Interviewer: An aspartate sits on a helix of our target, a CBS domain-containing protein from Microbulbifer, with hydrophobic residues around it. The binder is an antibody Fv, numbered sequentially along each chain.

The target sequence is MKNLNVLQLHEFDKLVFPDEFSELSLDSPALSFMSDFKSHHPALLTRSVSALDAAQVMQAGHLSALLVLDREGVFTGLLTADDISYQRVMQRVAEGVPRQELTVGDLMRARSELKILSYQQVEKSSIRDVLEAMRRQGQRDCLVVDLHNHHVRGLICASEVGKRLHADIQINAVPTFADIQRAVSPAH

The starting binder is VH: QVQLQESGGGLVNLGGSMTLSCVASGFDSLFDILSWVRQTPEKTLELVAAIFLGLNLTYYPDTLKGRVTISRDNAKKTLYLQMSSLNFEDTALYYCARLRLEDSYFDYWGQGTTVTVSS VL: DIELTQSPPSLPVSLGDQVSISCRSSQSYSSYLASYYLHWYLQKPGQSPKLVIYKVSNLASGVPDRFSGSGSGTDFTLKISRVAAEDLGLYFCSQRLFLSYTFGSGTKLEIK

Folding the sequences together gives this model.
């Protein structure tokens, strides 16, 4: 049982508001940048949904990522806004699939292609540590997995990290973790 | 195996509020879109609300936005429709119906529950 | 904002007749998916609507092959080659555009 000291409010104690905590840095906890599935229901879709419908639904719901299941409820992949971008869709069309016939399953990154970090390590890490670990992976996002319980616990997206760190991104494509690290790290 | 059963209809006063229920079982609730579709006395069909269960995303037609709320109690497998500021145009037979996004048609419908708005 | 106008609103028939029901979409800039998500339902008296044709031309499970659907762009047609008694009732087309769902004005198929 933990002992708690009950204290009196001092005249110097001040209210704070969310805006005073909105600034994040490379030294901020990595979990501050994670979409935490313990706290929020992940957005789910089946692999057979059309890519056009998925894009419309993501836009309407302001969703940046979807976890993709098969009809049996098995997790099969990840779909992000980058995966359904015009560039990615046209790449698949050039490979011979009509645009209206493209599905979430055609564009998603399959389970075997996904890179992960352990929740146990991430919860003790800064976002700087995540950027360094993912630097050479060429990835735009990573899943965070609780290896003890075998739970997919959350998702970290490089674009969201860059946005919240106010990184100056000067490329026309969705950035990788390496792109973010270069943008926010001091020159050496 | 799939079952939809509406309830909660009846007579309601102009400007009043009402909640309809639909027990929806036999679905893969993570992937289904559950909805309320109403049929007026003139037999016109219109979508009232939909909820995308796997996305936790709701949809309302512009003409009904602000007056209706759809929700789902997953433990009870029950879909709800809350309506407020009822007017005479809300008099209708209310169906609970299911569709999937990849198909985009209603494949299961309940029996309907009637709402009558009176003065 | 899509309106689906069906014609005729009422269609008196004799059993065995060949009939056509028309559905016209008001959308002038519809997406490819809006055109493909056109469906037809039959509502028999005292019953809920049941799917007859999905995605313009595909027969729903258990629907006899005397039914057919066709169309493109803004104009769609349901045909019945030989009307049976079980085909009588109220027909609706429907179309999905983005997250919205619209039903047609309805066509009543009834005996003369």
């Amino acid at each position: 049982m933990k002992n708690l000291n009950v204290l009196q409010l001092h005249e110097f104690d001040k209210l704070v508001f969310p805006d005073e905590f909105s600034e994040l840095s490379l030294d901020s906890p990595a979990l501050s940048f994670m979409s935490d599935f313990k706290s929020h229901h992940p957005a789910l879709l089946t692999r057979s949904v059309s890519a056009l419908d998925a894009a419309q639904v993501m836009q309407a719901g302001h969703l940046s990522a979807l976890l993709v299941l098969d009809r049996e409820g098995v997790f099969t992949g990840l779909l992000t806004a980058d995966d359904i971008s015009y560039q990615r869709v046209m790449q698949r069309v050039a490979e011979g699939v009509p645009r209206q016939e493209l599905t979430v399953g055609d564009l998603m990154r399959a389970r075997s292609e996904l890179k992960i970090l352990s929740y146990q390590q991430v919860e003790k890490s800064s976002i700087r540590d995540v950027l360094e670990a993912m630097r050479r992976q060429g990835q735009r996002d990573c899943l965070v997995v609780d290896l003890h319980n075998h739970h997919v616990r959350g998702l970290i997206c490089a674009s969201e990290v860059g946005k919240r760190l106010h990184a100056d991104i000067q490329i026309n494509a969705v950035p990788t973790f390496a792109d973010i690290q270069r943008a926010v790290s001091p020159a050496h | 195996q799939v079952q939809l059963q509406e309830s909660g209809g009846g007579l309601v006063n102009l400007g009043g509020s009402m909640t309809l229920s639909c027990v929806a079982s036999g679905f893969d609730s993570l992937f289904d879109i559950l909805s309320w579709v109403r049929q007026t006395p003139e037999k016109t069909l219109e979508l009232v609300a939909a909820i995308f269960l796997g996305l936790n995303l709701t949809y309302y037609p512009d003409t009904l936005k602000g007056r209706v709320t759809i929700s789902r109690d997953n433990a009870k497998k029950t879909l709800y429709l809350q309506m407020s500021s009822l007017n005479f145009e809300d008099t209708a037979l209310y169906y609970c119906a299911r569709l999937r996004l990849e198909d985009s048609y209603f494949d299961y419908w309940g029996q309907g529950t009637t709402v009558t708005v009176s003065s | 904002d899509i309106e689906l106008t069906q014609s005729p609103p009422s269609l008196p028939v004799s059993l065995g007749d060949q009939v056509s029901i028309s559905c016209r979409s008001s959308q002038s800039y519809s997406s490819y998916l809006a055109s493909y998500y056109l469906h037809w339902y039959l509502q028999k008296p005292g019953q809920s609507p049941k799917l007859v044709i999905y995605k313009v031309s595909n027969l729903a499970s258990g629907v006899p092959d005397r039914f057919s659907g066709s169309g493109s762009g803004t104009d769609f047609t349901l045909k019945i080659s030989r009307v049976a008694a079980e085909d009588l009732g109220l027909y609706f087309c429907s179309q999905r555009l983005f997250l919205s769902y619209t039903f047609g004005s309805g066509t009543k198929l009834e005996i003369k």

How does it meet that aspartate?

Designer: Target D53 forms a salt bridge with light R96, takes a hydrogen bond from light Y37 and lies against heavy L101. Every structure and binding effect here is a computed prediction, not an experimental finding.

Interviewer: Take heavy L57->R in CDR-H2 with light L99->D in CDR-L3. Both leucines graze target V57 and A60, and the heavy one also G61. Upgrade or downgrade?

Designer: A large predicted downgrade, with no reliable binding pose. Charges may be costly beside this nonpolar stretch, though either change could be responsible.

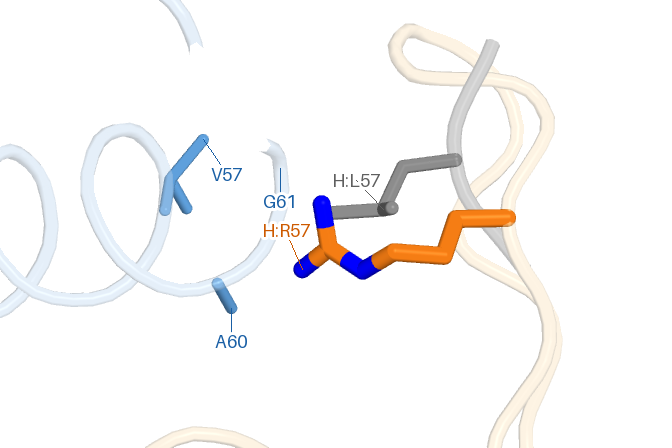
Heavy L57->R is shown by target V57, A60 and G61, with the old side chain gray, the new one orange and target residues blue. Only one of the repeated predictions is pictured each time, with dashes for its possible hydrogen bonds; the description keeps to bonds found in a majority of the models.

Interviewer: Light Y36, in CDR-L1, just brushes target Q100. Does Y36->N bring stronger binding?

Designer: No, predicted binding matches the parent sequence. The asparagine makes no lasting contact, so the ring probably contributes little.

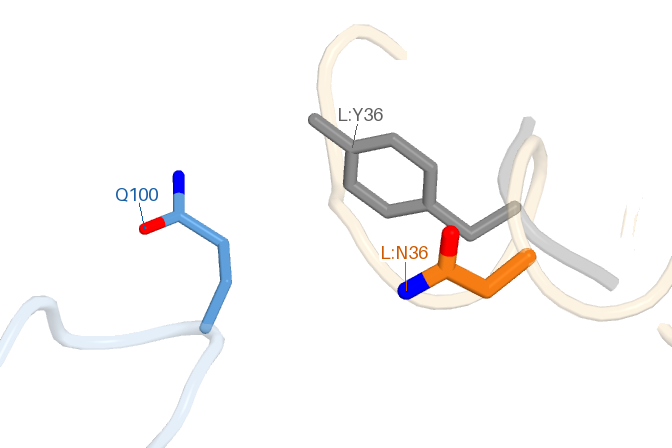
Light Y36->N is shown with target Q100.

Interviewer: Is light Y36->S, at that same marginal contact, neutral?

Designer: Yes, it is predicted to be neutral. Serine also finds no steady partner, which fits a peripheral position. The tyrosine stays.

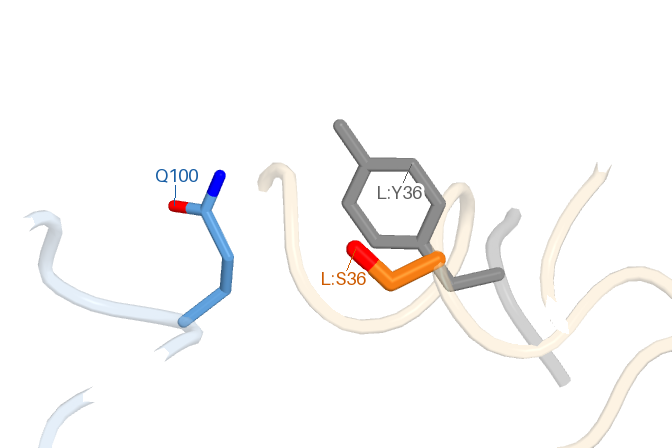
Light Y36->S is shown with target Q100.

Interviewer: In CDR-H3, heavy R100 sits near the like charge of target R71, while heavy E102 forms a salt bridge with R71 and rests on S48 and V49. Your call on R100->Y with E102->D: keep, cut or indifferent?

Designer: Cut; predicted binding worsens. The tyrosine lies against R71, and the aspartate keeps the bridge and hydrogen-bonds to target T46 and S48. But light L33 loses its packing on target L52, and light Y37 on D53. Those losses may outweigh the local gains.

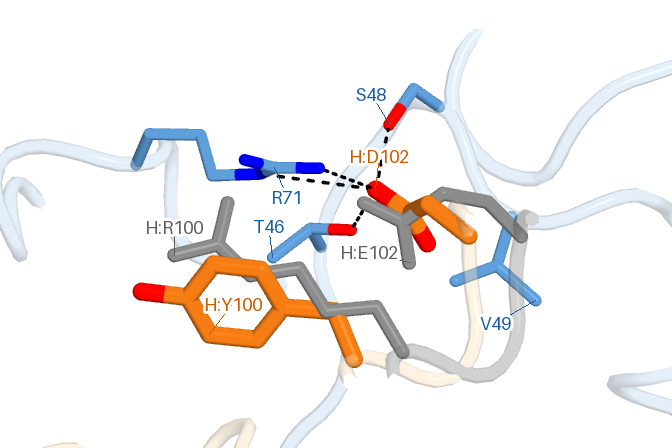
Heavy R100->Y and E102->D are shown with target T46, S48, V49 and R71.

Interviewer: Light Y37, in CDR-L1, both hydrogen-bonds to and packs against target D53. What happens with Y37->F?

Designer: Binding probably deteriorates in the prediction. Phenylalanine hardly reaches D53, and new packing elsewhere, on target L45, L52 and V57, does not compensate. The missing hydroxyl suggests that this position needs a hydrogen-bonding group.

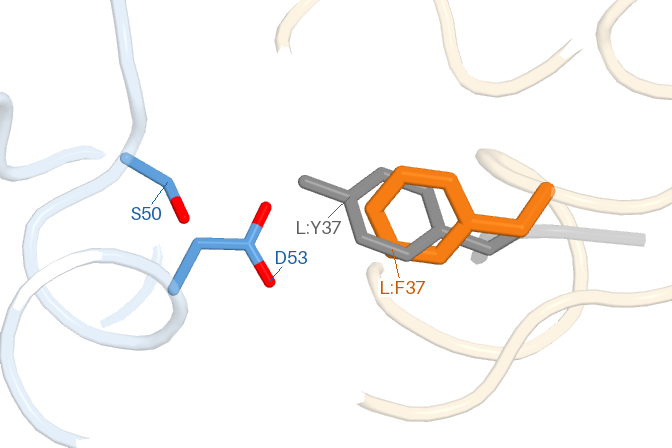
Light Y37->F is shown with target S50 and D53.

Interviewer: Heavy L30, in CDR-H1, leans on target L44. Would L30->I loosen the grip?

Designer: No, the modelled grip stays the same. Isoleucine covers L44 too, as expected from a similar hydrophobic side chain. The parent sequence stands.

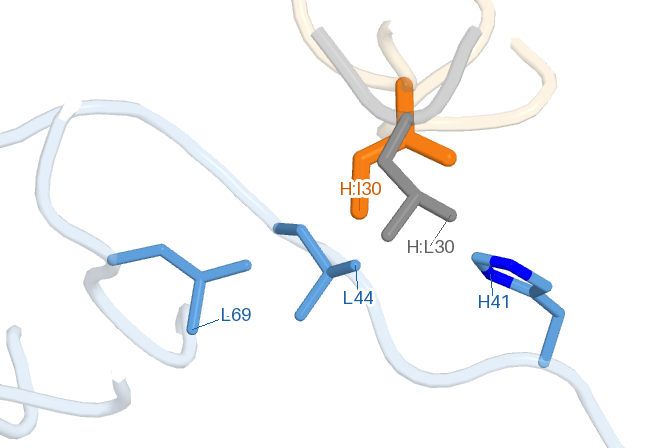
Heavy L30->I is shown with target H41, L44 and L69.

Interviewer: Now combine light Y37->F, at the D53 hydrogen bond, with light L99->N, at the faint contact with target V57 and A60. Upgrade or downgrade?

Designer: A large predicted downgrade, without a dependable pose. Y37->F alone costs less, so the polar asparagine probably adds to the damage.

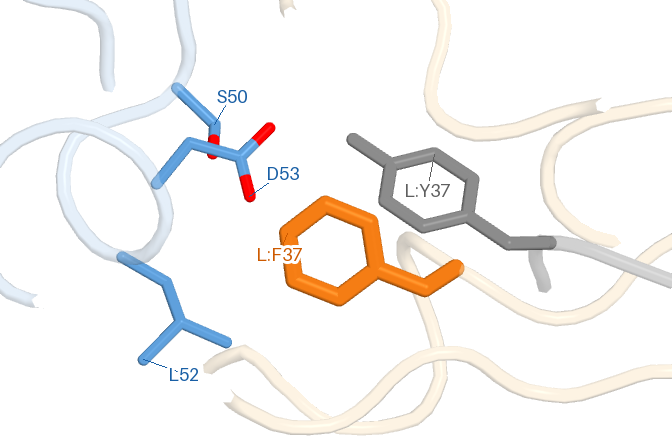
Light Y37->F is shown with target S50, L52 and D53.

Interviewer: Heavy L55, in CDR-H2, nestles against target A43, L45 and V57, while light L99 skims V57 and A60. Does heavy L55->M with light L99->W strengthen binding?

Designer: No, predicted binding weakens. Both newcomers touch V57, and methionine reaches target L63, but it gives up A43 and L45. The backbone hydrogen bond from heavy G54 to target L44 goes, as does light Y37's packing on D53. The new shapes may fit poorly despite being hydrophobic.

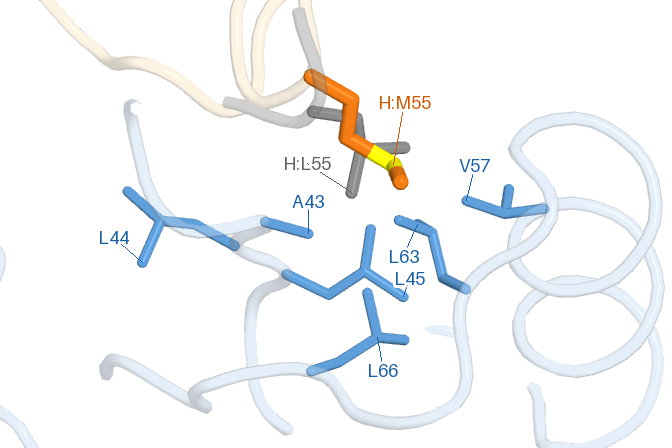
Heavy L55->M is shown with target A43, L44, L45, V57, L63 and L66.

Interviewer: Is heavy E102->W neutral, given the glutamate's contacts with target S48, V49 and R71?

Designer: Yes, neutral in the prediction, so it is not adopted. Tryptophan rests on V49 and the pose shifts. Light Y32 gains a hydrogen bond to the backbone of target I84, while heavy G54 loses its bond to L44. The R71 salt bridge seems replaceable.

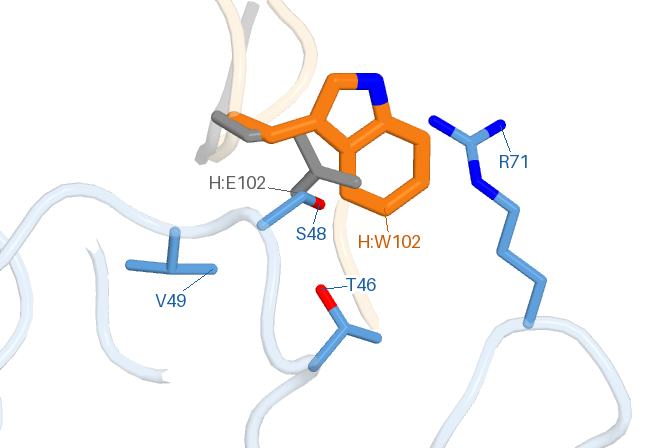
Heavy E102->W is shown with target T46, S48, V49 and R71.

Interviewer: Heavy L101 lies against target V49 and D53, next door to E102 and its bridge to target R71. Your call on heavy L101->I with E102->K?

Designer: Cut; predicted binding worsens sharply, and no convincing pose emerges. Lysine would put a positive charge near R71, so repulsion is plausible, though this design alone cannot separate the changes.

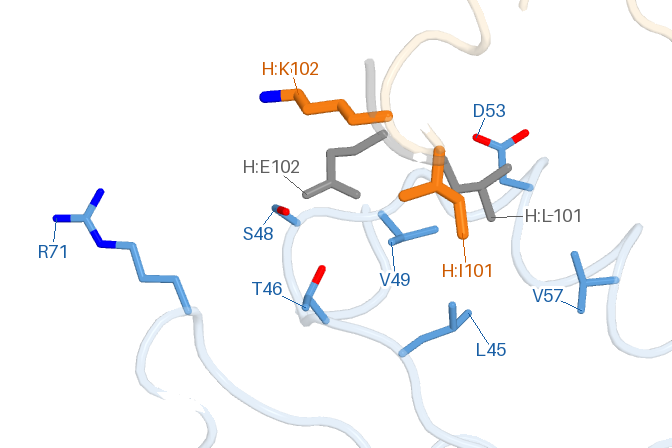
Heavy L101->I and E102->K are shown with target L45, T46, S48, V49, D53, V57 and R71.

Interviewer: Starting from those same contacts, what happens with heavy L101->I and E102->V?

Designer: Predicted binding improves, and this becomes the parent sequence. Isoleucine packs against target L45 and V49, and valine against S48 and V49. The pose shifts, bringing heavy F31 onto L45, heavy N56 onto target H41, and light Y32 into a hydrogen bond with the I84 backbone. The branched pair may suit this hydrophobic patch. Neither change earns the credit alone, but the shared isoleucine points to lysine as the previous design's problem.

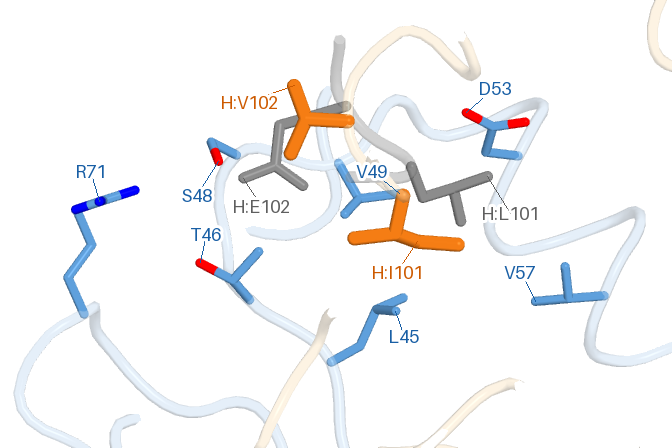
Heavy L101->I and E102->V are shown with target L45, T46, S48, V49, D53, V57 and R71.

Interviewer: Heavy V102 now sits on target S48 and V49, and light S35, in CDR-L1, on L52. Would heavy V102->L with light S35->V loosen the grip?

Designer: Yes, the modelled grip loosens greatly, leaving no trustworthy pose. Crowding is possible at either site, but tryptophan is tolerated at heavy 102 in the starting binder, so size there is an incomplete explanation.

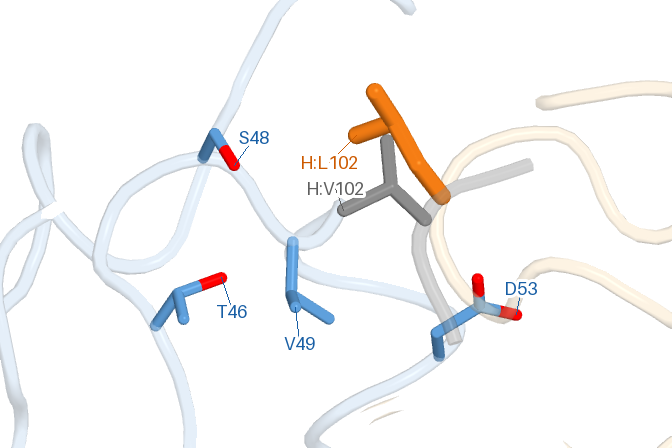
Heavy V102->L is shown with target T46, S48, V49 and D53.

Interviewer: Heavy S104, in CDR-H3, hydrogen-bonds to target D53. Light F98, in CDR-L3, covers Q56, Q59 and A60, with a backbone hydrogen bond to Q56. Are heavy S104->N and light F98->L together an upgrade or a downgrade?

Designer: A large predicted downgrade, again with no settled pose. Leucine may replace the broad ring poorly, or asparagine may fit badly beside D53.

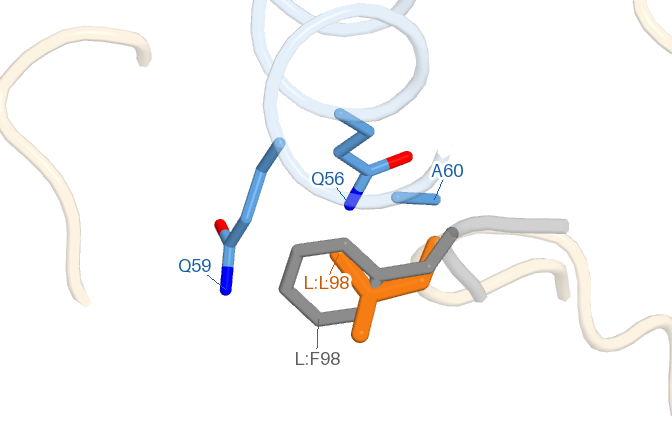
Light F98->L is shown with target Q56, Q59 and A60.

Interviewer: In this parent sequence, light Y37 hydrogen-bonds to target S50 and packs on D53. Does Y37->H bring stronger binding?

Designer: Yes, stronger binding is predicted, and the change carries forward. Histidine keeps the packing and hydrogen-bonds to D53 itself. Its shorter ring probably places a donor well, something phenylalanine cannot offer.

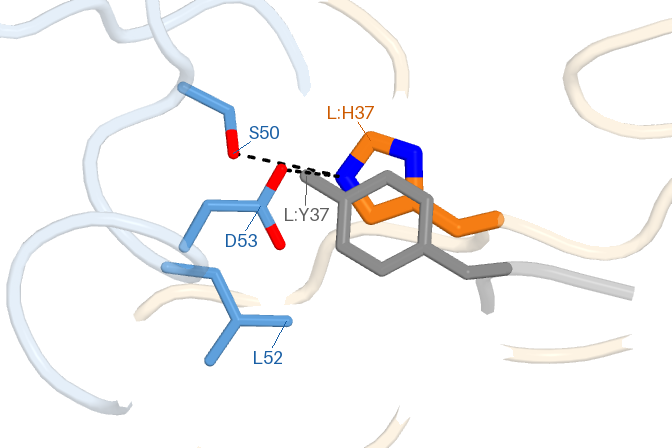
Light Y37->H is shown with target S50, L52 and D53.

Interviewer: Heavy I101 contacts target L45 and V49, and light F98 still lies along Q56, Q59 and A60. Is heavy I101->T with light F98->L neutral?

Designer: No, it is predicted to be strongly detrimental. Threonine loses L45 and only grazes V49 and D53, and heavy L55 leaves target L63. Leucine keeps the ring's neighbours but lacks the backbone bond to Q56. Lost hydrophobic packing is a likely cause, though F98->L appears in both this design and an earlier poor one, never alone.

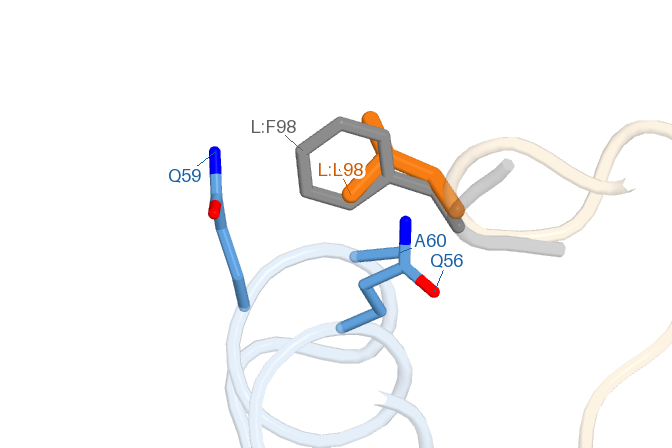
Light F98->L is shown with target Q56, Q59 and A60.

Interviewer: Heavy S104 hydrogen-bonds to target D53, and light L97, in CDR-L3, scarcely meets Q56. Your call on heavy S104->E with light L97->V?

Designer: Keep; predicted binding improves. Neither new residue holds a steady target contact. The pose shifts, so heavy F52 gains target L45, heavy L55 gains A43 and heavy L57 gains A60. They trade against lost contacts with V57 and G61 and the heavy G54 bond to L44. The contacts do not clearly explain the gain, which may be indirect.

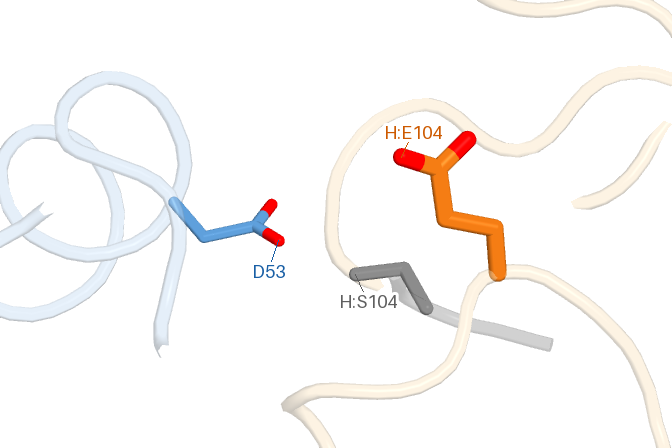
Heavy S104->E is shown with target D53.

Interviewer: Which design comes out best overall?

Designer: That one, carrying heavy L101->I, E102->V and S104->E with light Y37->H and L97->V. It is predicted to bind far better than the start, with a confidently modelled interface.

Its sequence is VH: QVQLQESGGGLVNLGGSMTLSCVASGFDSLFDILSWVRQTPEKTLELVAAIFLGLNLTYYPDTLKGRVTISRDNAKKTLYLQMSSLNFEDTALYYCARLRIVDEYFDYWGQGTTVTVSS VL: DIELTQSPPSLPVSLGDQVSISCRSSQSYSSYLASYHLHWYLQKPGQSPKLVIYKVSNLASGVPDRFSGSGSGTDFTLKISRVAAEDLGLYFCSQRVFLSYTFGSGTKLEIK

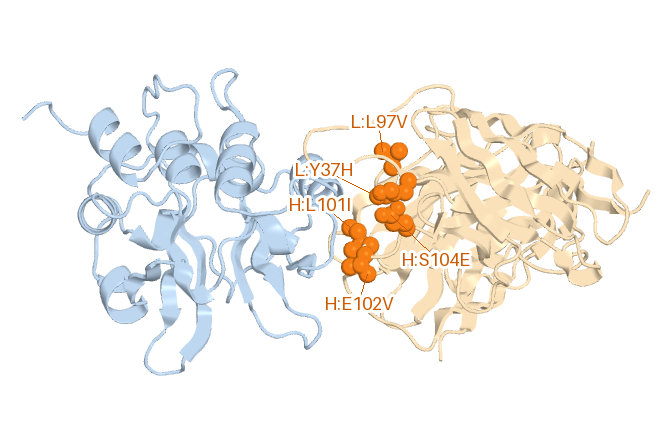
The whole final complex is shown with the target pale blue, the binder pale orange and side chains that differ from the start as orange spheres.

Interviewer: So what does this target want from a binder?

Designer: The predictions favor hydrophobic cover for target L45 and V49, supplied by heavy F31, F52, I101 and V102, with leucines at heavy 55 and 57 covering A43, L63, V57 and A60. Light R96 pairs with target D53, light F98 rests on Q56 and V57, light L33 and A34 cover L52, and light Y32 hydrogen-bonds to the backbone of I84 and Y86. Light 37 does best with a hydrogen-bonding ring, although the histidine's partner in the final model is target E101. Light 36 is tolerant, and the R71 salt bridge appears dispensable.

The predictions argue against phenylalanine at light 37 and lysine at heavy 102. More tentatively, since these changes come only in pairs, they disfavor polar or charged residues at heavy 57, heavy 101 and light 99, and losing the ring at light 98.